The site on this target, a DUF1810 domain-containing protein from Aliikangiella, offers a binder little greasy surface. Its helices and loops present lysines, an aspartate, a histidine and small hydroxyl side chains, with only scattered nonpolar groups. Covering such residues strips away their water, so a binder has to supply replacement hydrogen bonds while still fitting closely.

Target sequence: MKSSNKDYNLERFKIAQDKCYHKVKAELSTERKLTHWMWYIFPQVYGLGQSATAQFYSIKSLPEANAYWRDPLLAGRLKECCQLLIDARETNITKIMGSPDDLKLCSSMTLFDHVIDNNSVFKLVLEKYYNASADPLTLEKIASWNAASE

Starting design, a 92-residue minibinder: GAIRRLRRALRRLRRGEASRREVAEAAYRLYRAGRSEEAERAIYRAINEAERAGDFKLENFLDAAYDRVLFASGDDSPEAAEELLRALEEIV

The predicted pose of the binder on its target:
Amino acid sequence: MKSSNKDYNLERFKIAQDKCYHKVKAELSTERKLTHWMWYIFPQVYGLGQSATAQFYSIKSLPEANAYWRDPLLAGRLKECCQLLIDARETNITKIMGSPDDLKLCSSMTLFDHVIDNNSVFKLVLEKYYNASADPLTLEKIASWNAASE
Amino acid sequence: GAIRRLRRALRRLRRGEASRREVAEAAYRLYRAGRSEEAERAIYRAINEAERAGDFKLENFLDAAYDRVLFASGDDSPEAAEELLRALEEIV
């Protein structure tokens, strides 16, 4: 199956990330998010955010989520960011991410944990910060994808 | 200056003393004043407040202002400024 970044415009994530990834790593390493990068560093399923920016960076299908994860650059960055959160000394995610980005992280980890079949880095983030609980709104949206794919 | 005006507008909005338009105008002025890390962080805080309030029209405007500070690094062209000003006019 070909799921190139051209088919899903994965380039939109790379363009945004390339301008600020050094800040993302610095802020996660110091355990305090200070700038606005949530939507394209930890993408969420379509339908949770209502703003144009939220919709633009949303993941709209399971094949798109798979394409994101199979892209070496995007997957590497997502994995690195998750590992920084796993390694953090702070255990209260709201102190790290702030509100409402703490909720967005749960949504993003739920989406990507759904895509990955094994004990993933995403599941470790959910275990550490969210008592291993998934975001039910994300699961509802994913389920609606299956219902609509007749 | 411009950062102070945005912070004051946000405090007033939280208290019910200002409209979302006052915040948007302050963010527009901050964009026009030039970029800095402090400006970037100030607009980011405004975005968070708009999101928490469910004010998606304000969030859209603030995202656009933020992108111009972050990506264009001085996309201060008359065309870019006019586009954002038209978006400001849509804030009620």

Every structure and outcome here was computed, and no affinity was measured. The binder faced the target with helices 3 and 4. Each variant was made from, and compared with, the best design up to that point, called the working design. All swaps are in the binder, and the target's residues are labelled as such.

## Variant 1: R52Y, F56A, E59H, Y66H

R52 had hydrogen-bonded to the backbone of target S99, F56 had rested against target Q50, and E59 and Y66 had hydrogen-bonded to target S51 and the H36 backbone, respectively. Predicted affinity was far lower. Y52 only grazed its partner, A56 and H59 had no lasting contact, and H66 touched target H36 without the hydrogen bond. These losses probably added up, despite new bonds elsewhere.

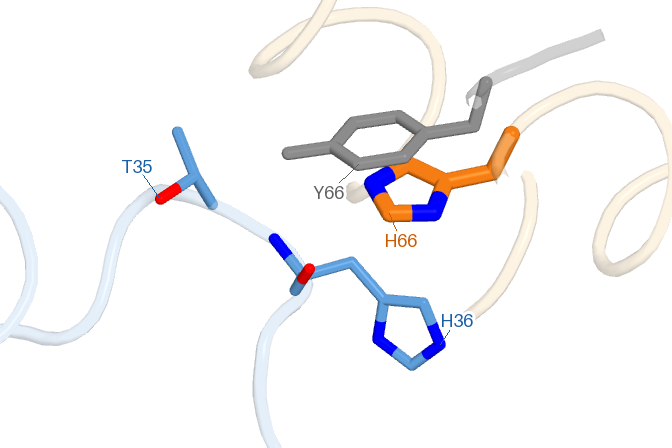
Y66H beside target T35 and H36, with the old side chain gray, the new one orange and the target's residues blue. These views use one predicted model apiece and draw its polar contacts as dashes; the text follows the consensus of the predictions, so the two can differ.

## Variant 2: E59M

E59, on helix 4, had lain against target S51 and hydrogen-bonded to it. The swap was predicted to diminish binding. Methionine reached target Q50 and S51, but a nonpolar chain probably suited these polar neighbours less well than a carboxylate.

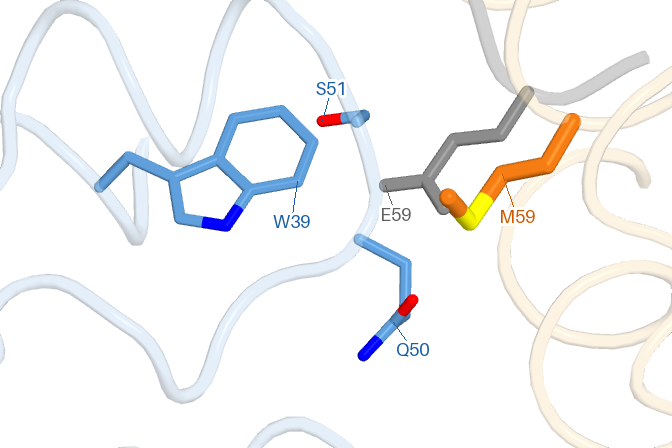
E59M with target W39, Q50 and S51.

## Variant 3: L70M

L70, further along helix 4, had only brushed target K23. Predicted affinity was higher, and this became the working design. M70 settled against target K19. Lysine has a hydrocarbon stem beneath its charged tip, and flexible, unbranched methionine may have fitted along it more easily than leucine.

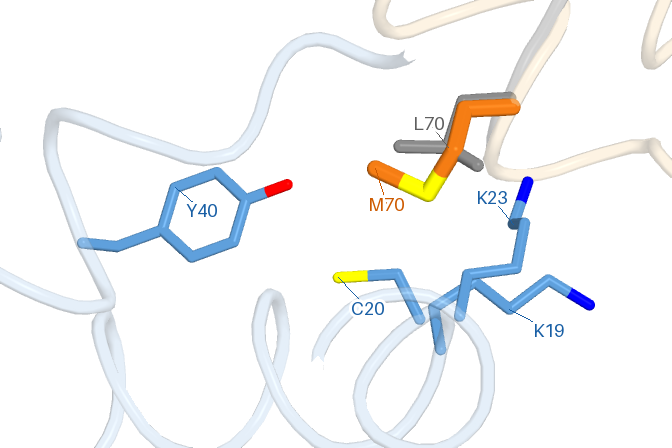
L70M with target K19, C20, K23 and Y40.

## Variant 4: R52D, E59D, D63R, F71I

R52 had bonded to the backbone of target S99, E59 to target S51, and D63 to target H36, S51 and T53; F71 had contacted target I15 and K19. Together the swaps were predicted to diminish binding greatly. The variant could not be placed reliably on the target. Reversing the charge at 52 and 63 may have disrupted their hydrogen bonds, though neither swap was tested alone.

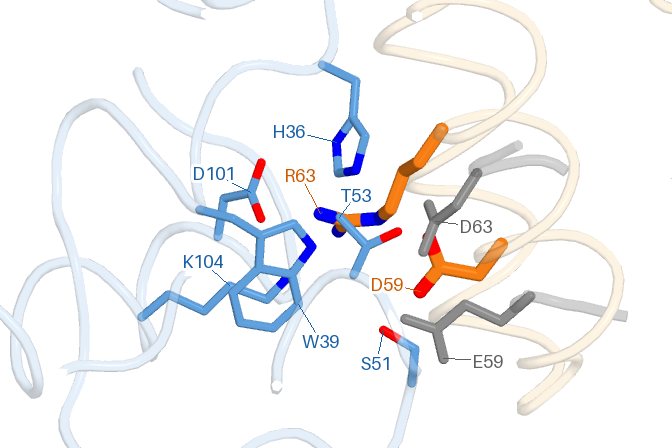
D63R and E59D, laid onto the earlier design's pose, with target H36, W39, S51, T53, D101 and K104.

## Variant 5: Y66D

Y66 had leaned on target H36 and hydrogen-bonded to its backbone. With aspartate there, predicted affinity was lower. D66 scarcely reached the histidine, which suggests that the ring and its hydroxyl had been contributing in this design.

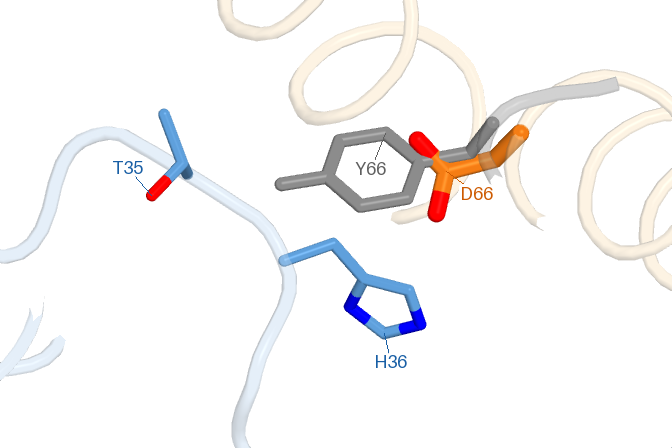
Y66D beside target T35 and H36.

## Variant 6: E59L

This swap replaced the glutamate bonded to target S51 with a branched hydrocarbon. Predicted affinity was much lower. L59 only skimmed target Q50 and S51, apparently giving up the polar interaction without even the close contact that methionine had managed.

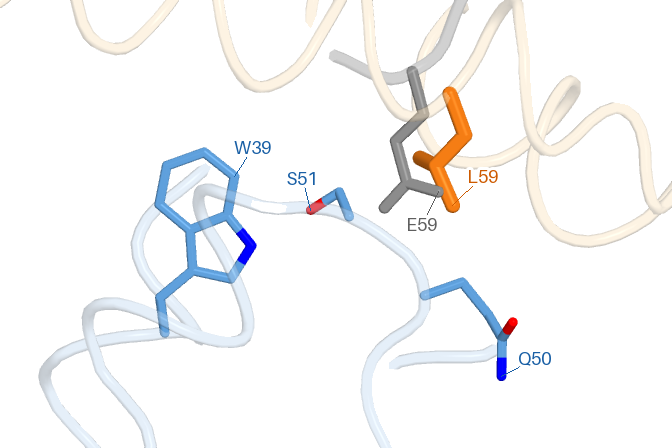
E59L with target W39, Q50 and S51.

## Variant 7: E40Q, R41E, N60S, Y66L

On helix 3, E40 had formed a salt bridge with target K23 and R41 had touched target L34. On helix 4, N60 and Y66 had bonded to the backbone at target A52 and H36. The combination was predicted to diminish binding sharply. No dependable model of the complex emerged, so the cause could not be located.

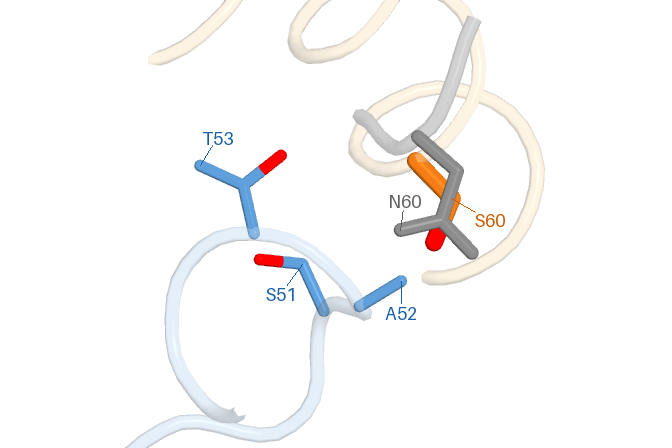
N60S with target S51, A52 and T53.

## Variant 8: E51M, R52Y, D63Q, M70L

E51 had touched target P100 and paired with target K104, next to R52 and its bond to the target backbone. D63 had bonded to target H36, S51 and T53, and M70 had met target K19. Predicted affinity was far lower, and the binder's position was uncertain. Removing several charges while undoing the earlier gain at 70 was a plausible cause.

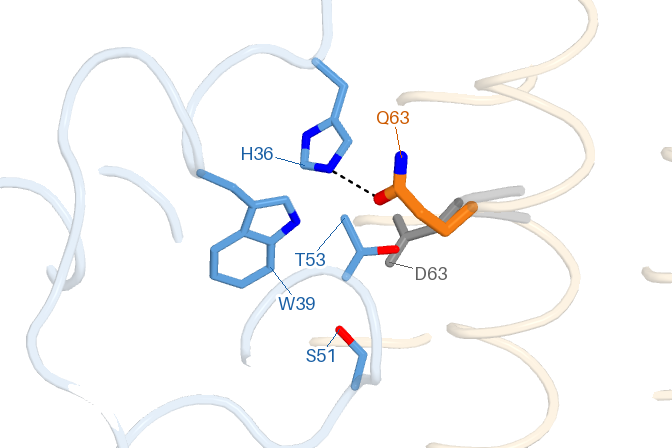
D63Q with target H36, W39, S51 and T53.

## Variant 9: Y44D

Y44, on helix 3, had lain along the target loop from K33 to H36 and hydrogen-bonded to target K33 and D101. This single swap was predicted to diminish binding greatly. D44 gained a salt bridge to target K33 and a hydrogen bond to target H36, but covered less of the loop and sat near target D101. Lost ring contact and repulsion between like charges probably outweighed the new bonds.

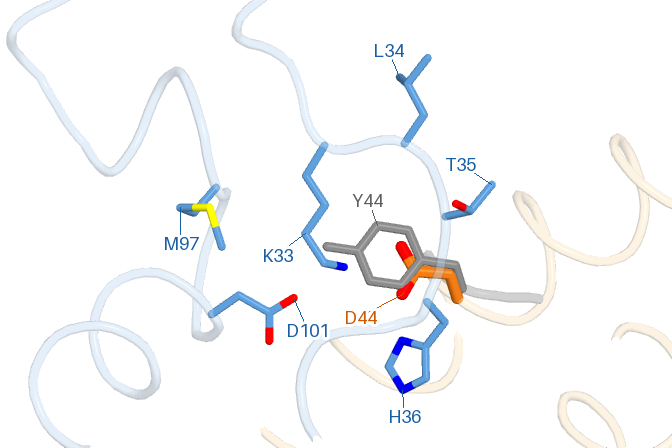
Y44D with target K33, L34, T35, H36, M97 and D101.

## Variant 10: N48P, E51Q, E59R, Y66R

N48 and E51 had both touched target P100, with E51 also bridging to target K104; E59 and Y66 had bonded to target S51 and H36. Predicted affinity came out far lower, with no trustworthy binding arrangement. Proline may have distorted helix 3, and the added positive charge may have clashed with this lysine-rich site.

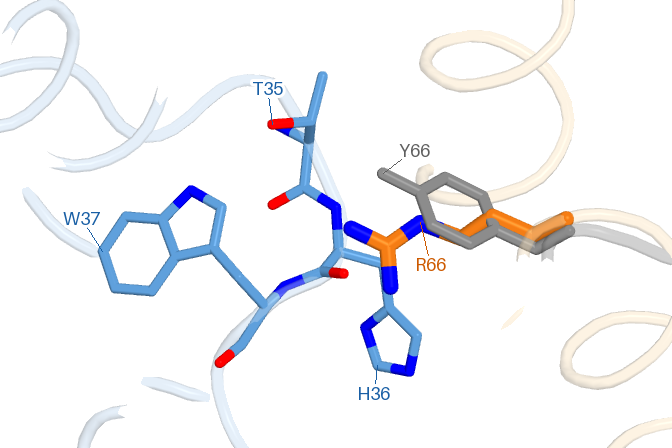
Y66R, laid onto the earlier design's pose, with target T35, H36 and W37.

## Variant 11: E40M, Y44F, E59R, F71A

E40 had paired with target K23, Y44 had bonded to target K33 and D101, E59 had bonded to target S51, and F71 had covered target I15 and K19. These swaps were predicted to diminish binding severely. The modelled placement was again unreliable. Phenylalanine lacks tyrosine's hydroxyl, but the accompanying changes made the cost of that loss impossible to judge.

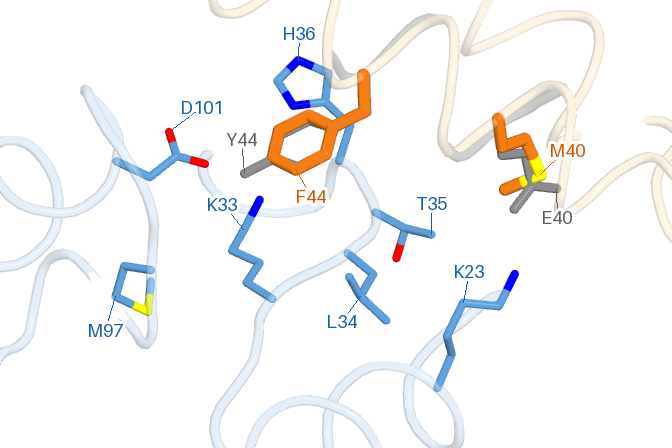
Y44F and E40M with target K23, K33, L34, T35, H36, M97 and D101.

## Variant 12: E25D, D63E, A65V, Y66D

E25, on helix 2, and A65 had made no persistent target contact. D63 had bonded to target H36, S51 and T53, and Y66 to the backbone of target H36. The set was predicted to boost binding and became the working design, with M70 retained.

E63 hydrogen-bonded to target W39, S51 and T53 and lay against target H36, while D66 made only faint contact. D25 and V65 stayed off the interface. Elsewhere, binder E37 met target K23 and Y44 bonded to the backbone of target M97. Since Y66D alone had lowered predicted affinity, the other swaps presumably compensated. Glutamate's longer reach at 63 was the likeliest explanation, but it was not isolated.

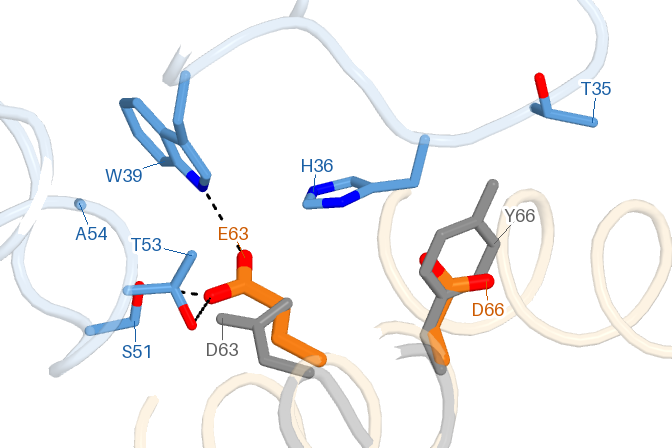
D63E and Y66D with target T35, H36, W39, S51, T53 and A54.

## Variant 13: E37L

E37, on helix 3, had rested against target K23 without a salt bridge. Predicted affinity was essentially unchanged, and the working design kept its glutamate. L37 brushed target K23 and T35, suggesting that little depended on this contact.

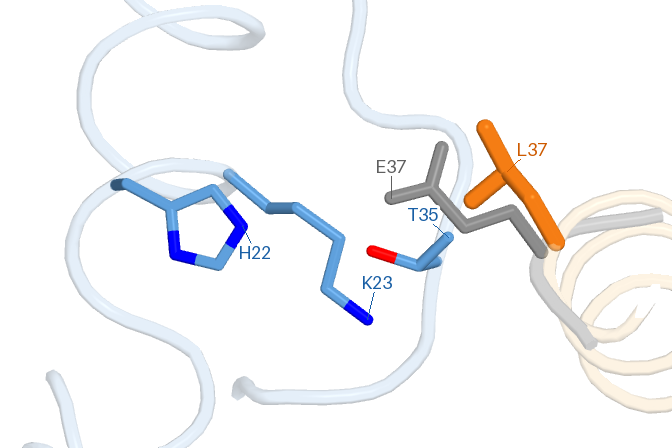
E37L with target H22, K23 and T35.

## Variant 14: E59Y

In the current working design, E59 had touched target S51 without hydrogen-bonding to it. Tyrosine was predicted to diminish binding greatly. Y59 kept that contact, although neighbouring binder N60 lost its bond to the backbone of target A52. The contacts did not fully explain so large a change. As with methionine and leucine, losing the negative charge or altering the fit may have mattered.

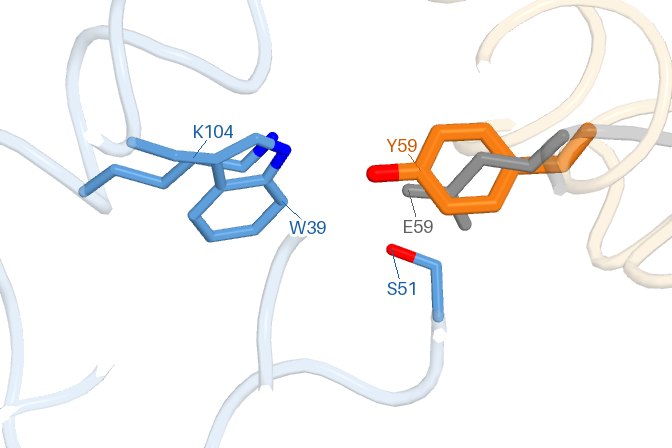
E59Y with target W39, S51 and K104.

## Variant 15: F71I

F71 had lain against target I15 and K19, with its backbone hydrogen-bonded to the lysine. Predicted affinity stayed about level, and the swap was not carried forward. I71 kept only the contact with target K19, so a smaller nonpolar side chain seemed sufficient.

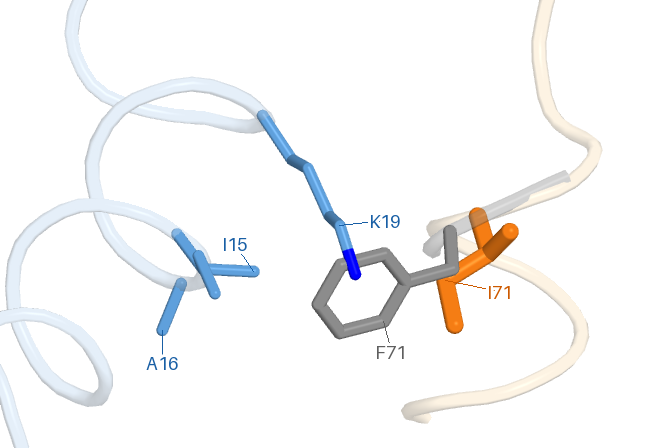
F71I with target I15, A16 and K19.

## Variant 16: E63I

E63 had hydrogen-bonded to target W39, S51 and T53 and touched target H36. With isoleucine, predicted affinity was much lower. I63 still contacted target H36 and T53 but could not bond to the indole NH or the hydroxyls. Filling the space was apparently not enough.

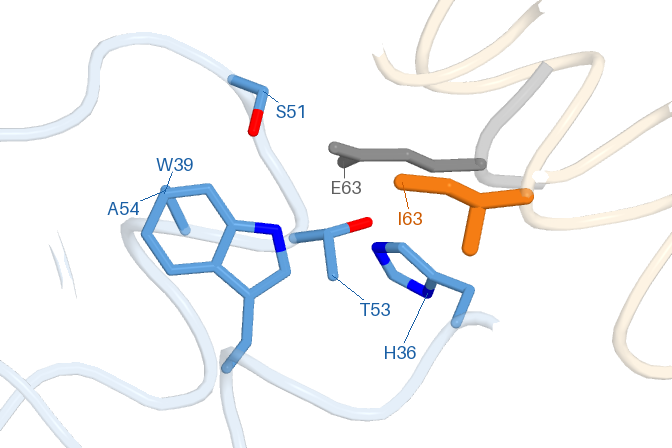
E63I with target H36, W39, S51, T53 and A54.

## Variant 17: E51D, E63Q, M70A, F71N

E51 had bridged to target K104, E63 had bonded to target W39, S51 and T53, and M70 and F71 had flanked target K19. Predicted affinity was far lower. D51 preserved the salt bridge, and Q63 bonded to target H36, S51 and T53, though no longer to W39. A70 lost contact and N71 hardly reached target K19. The missing charge at 63, the lost nonpolar contact, or both could have been responsible.

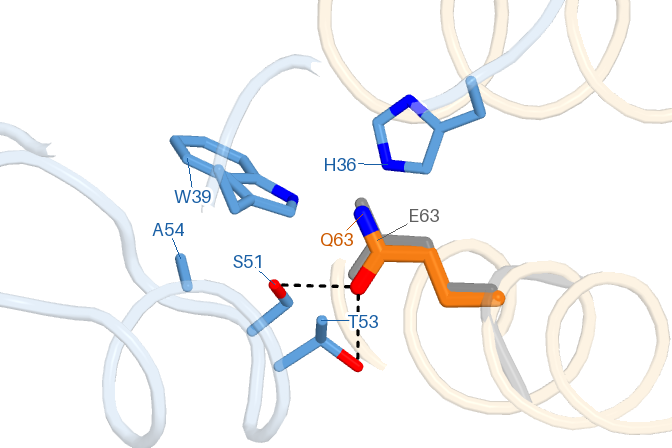
E63Q with target H36, W39, S51, T53 and A54.

## What the target wants

Variant 12 was the best design overall, carrying E25D, D63E, A65V, Y66D and L70M. Its predicted affinity was far higher than that of the starting design, and its interface was modelled with confidence.

Final sequence: GAIRRLRRALRRLRRGEASRREVADAAYRLYRAGRSEEAERAIYRAINEAERAGDFKLENFLEAVDDRVMFASGDDSPEAAEELLRALEEIV

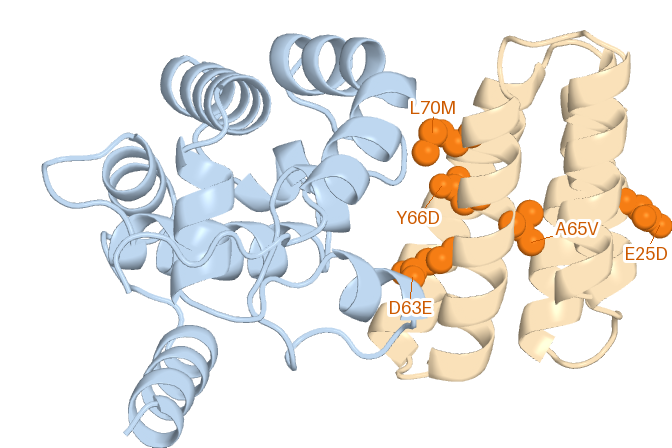
The final complex, with the target pale blue, the binder pale orange and side chains that differ from the start as orange spheres.

The predictions favor an interface carried by binder positions 44, 59 and 63. They favor tyrosine over aspartate at 44, along the target's K33 to H36 loop, and glutamate at 59, beside target S51. At 63 they favor a carboxylate, probably glutamate, to accept hydrogen bonds from target W39, S51 and T53.

Methionine was preferred to leucine at 70, against target K19, while 71 tolerated isoleucine and 37 tolerated leucine. Tyrosine beat aspartate at 66 when compared directly, although the best design did without it. The salt bridges from E40 and E51 to target K23 and K104, and the bonds from R52 and N60 to the target backbone, persisted but were never tested singly.

The predictions argue against nonpolar or aromatic replacements for the acids at 59 and 63, against a negative charge at 44 near target D101, and against giving up several established polar contacts at once.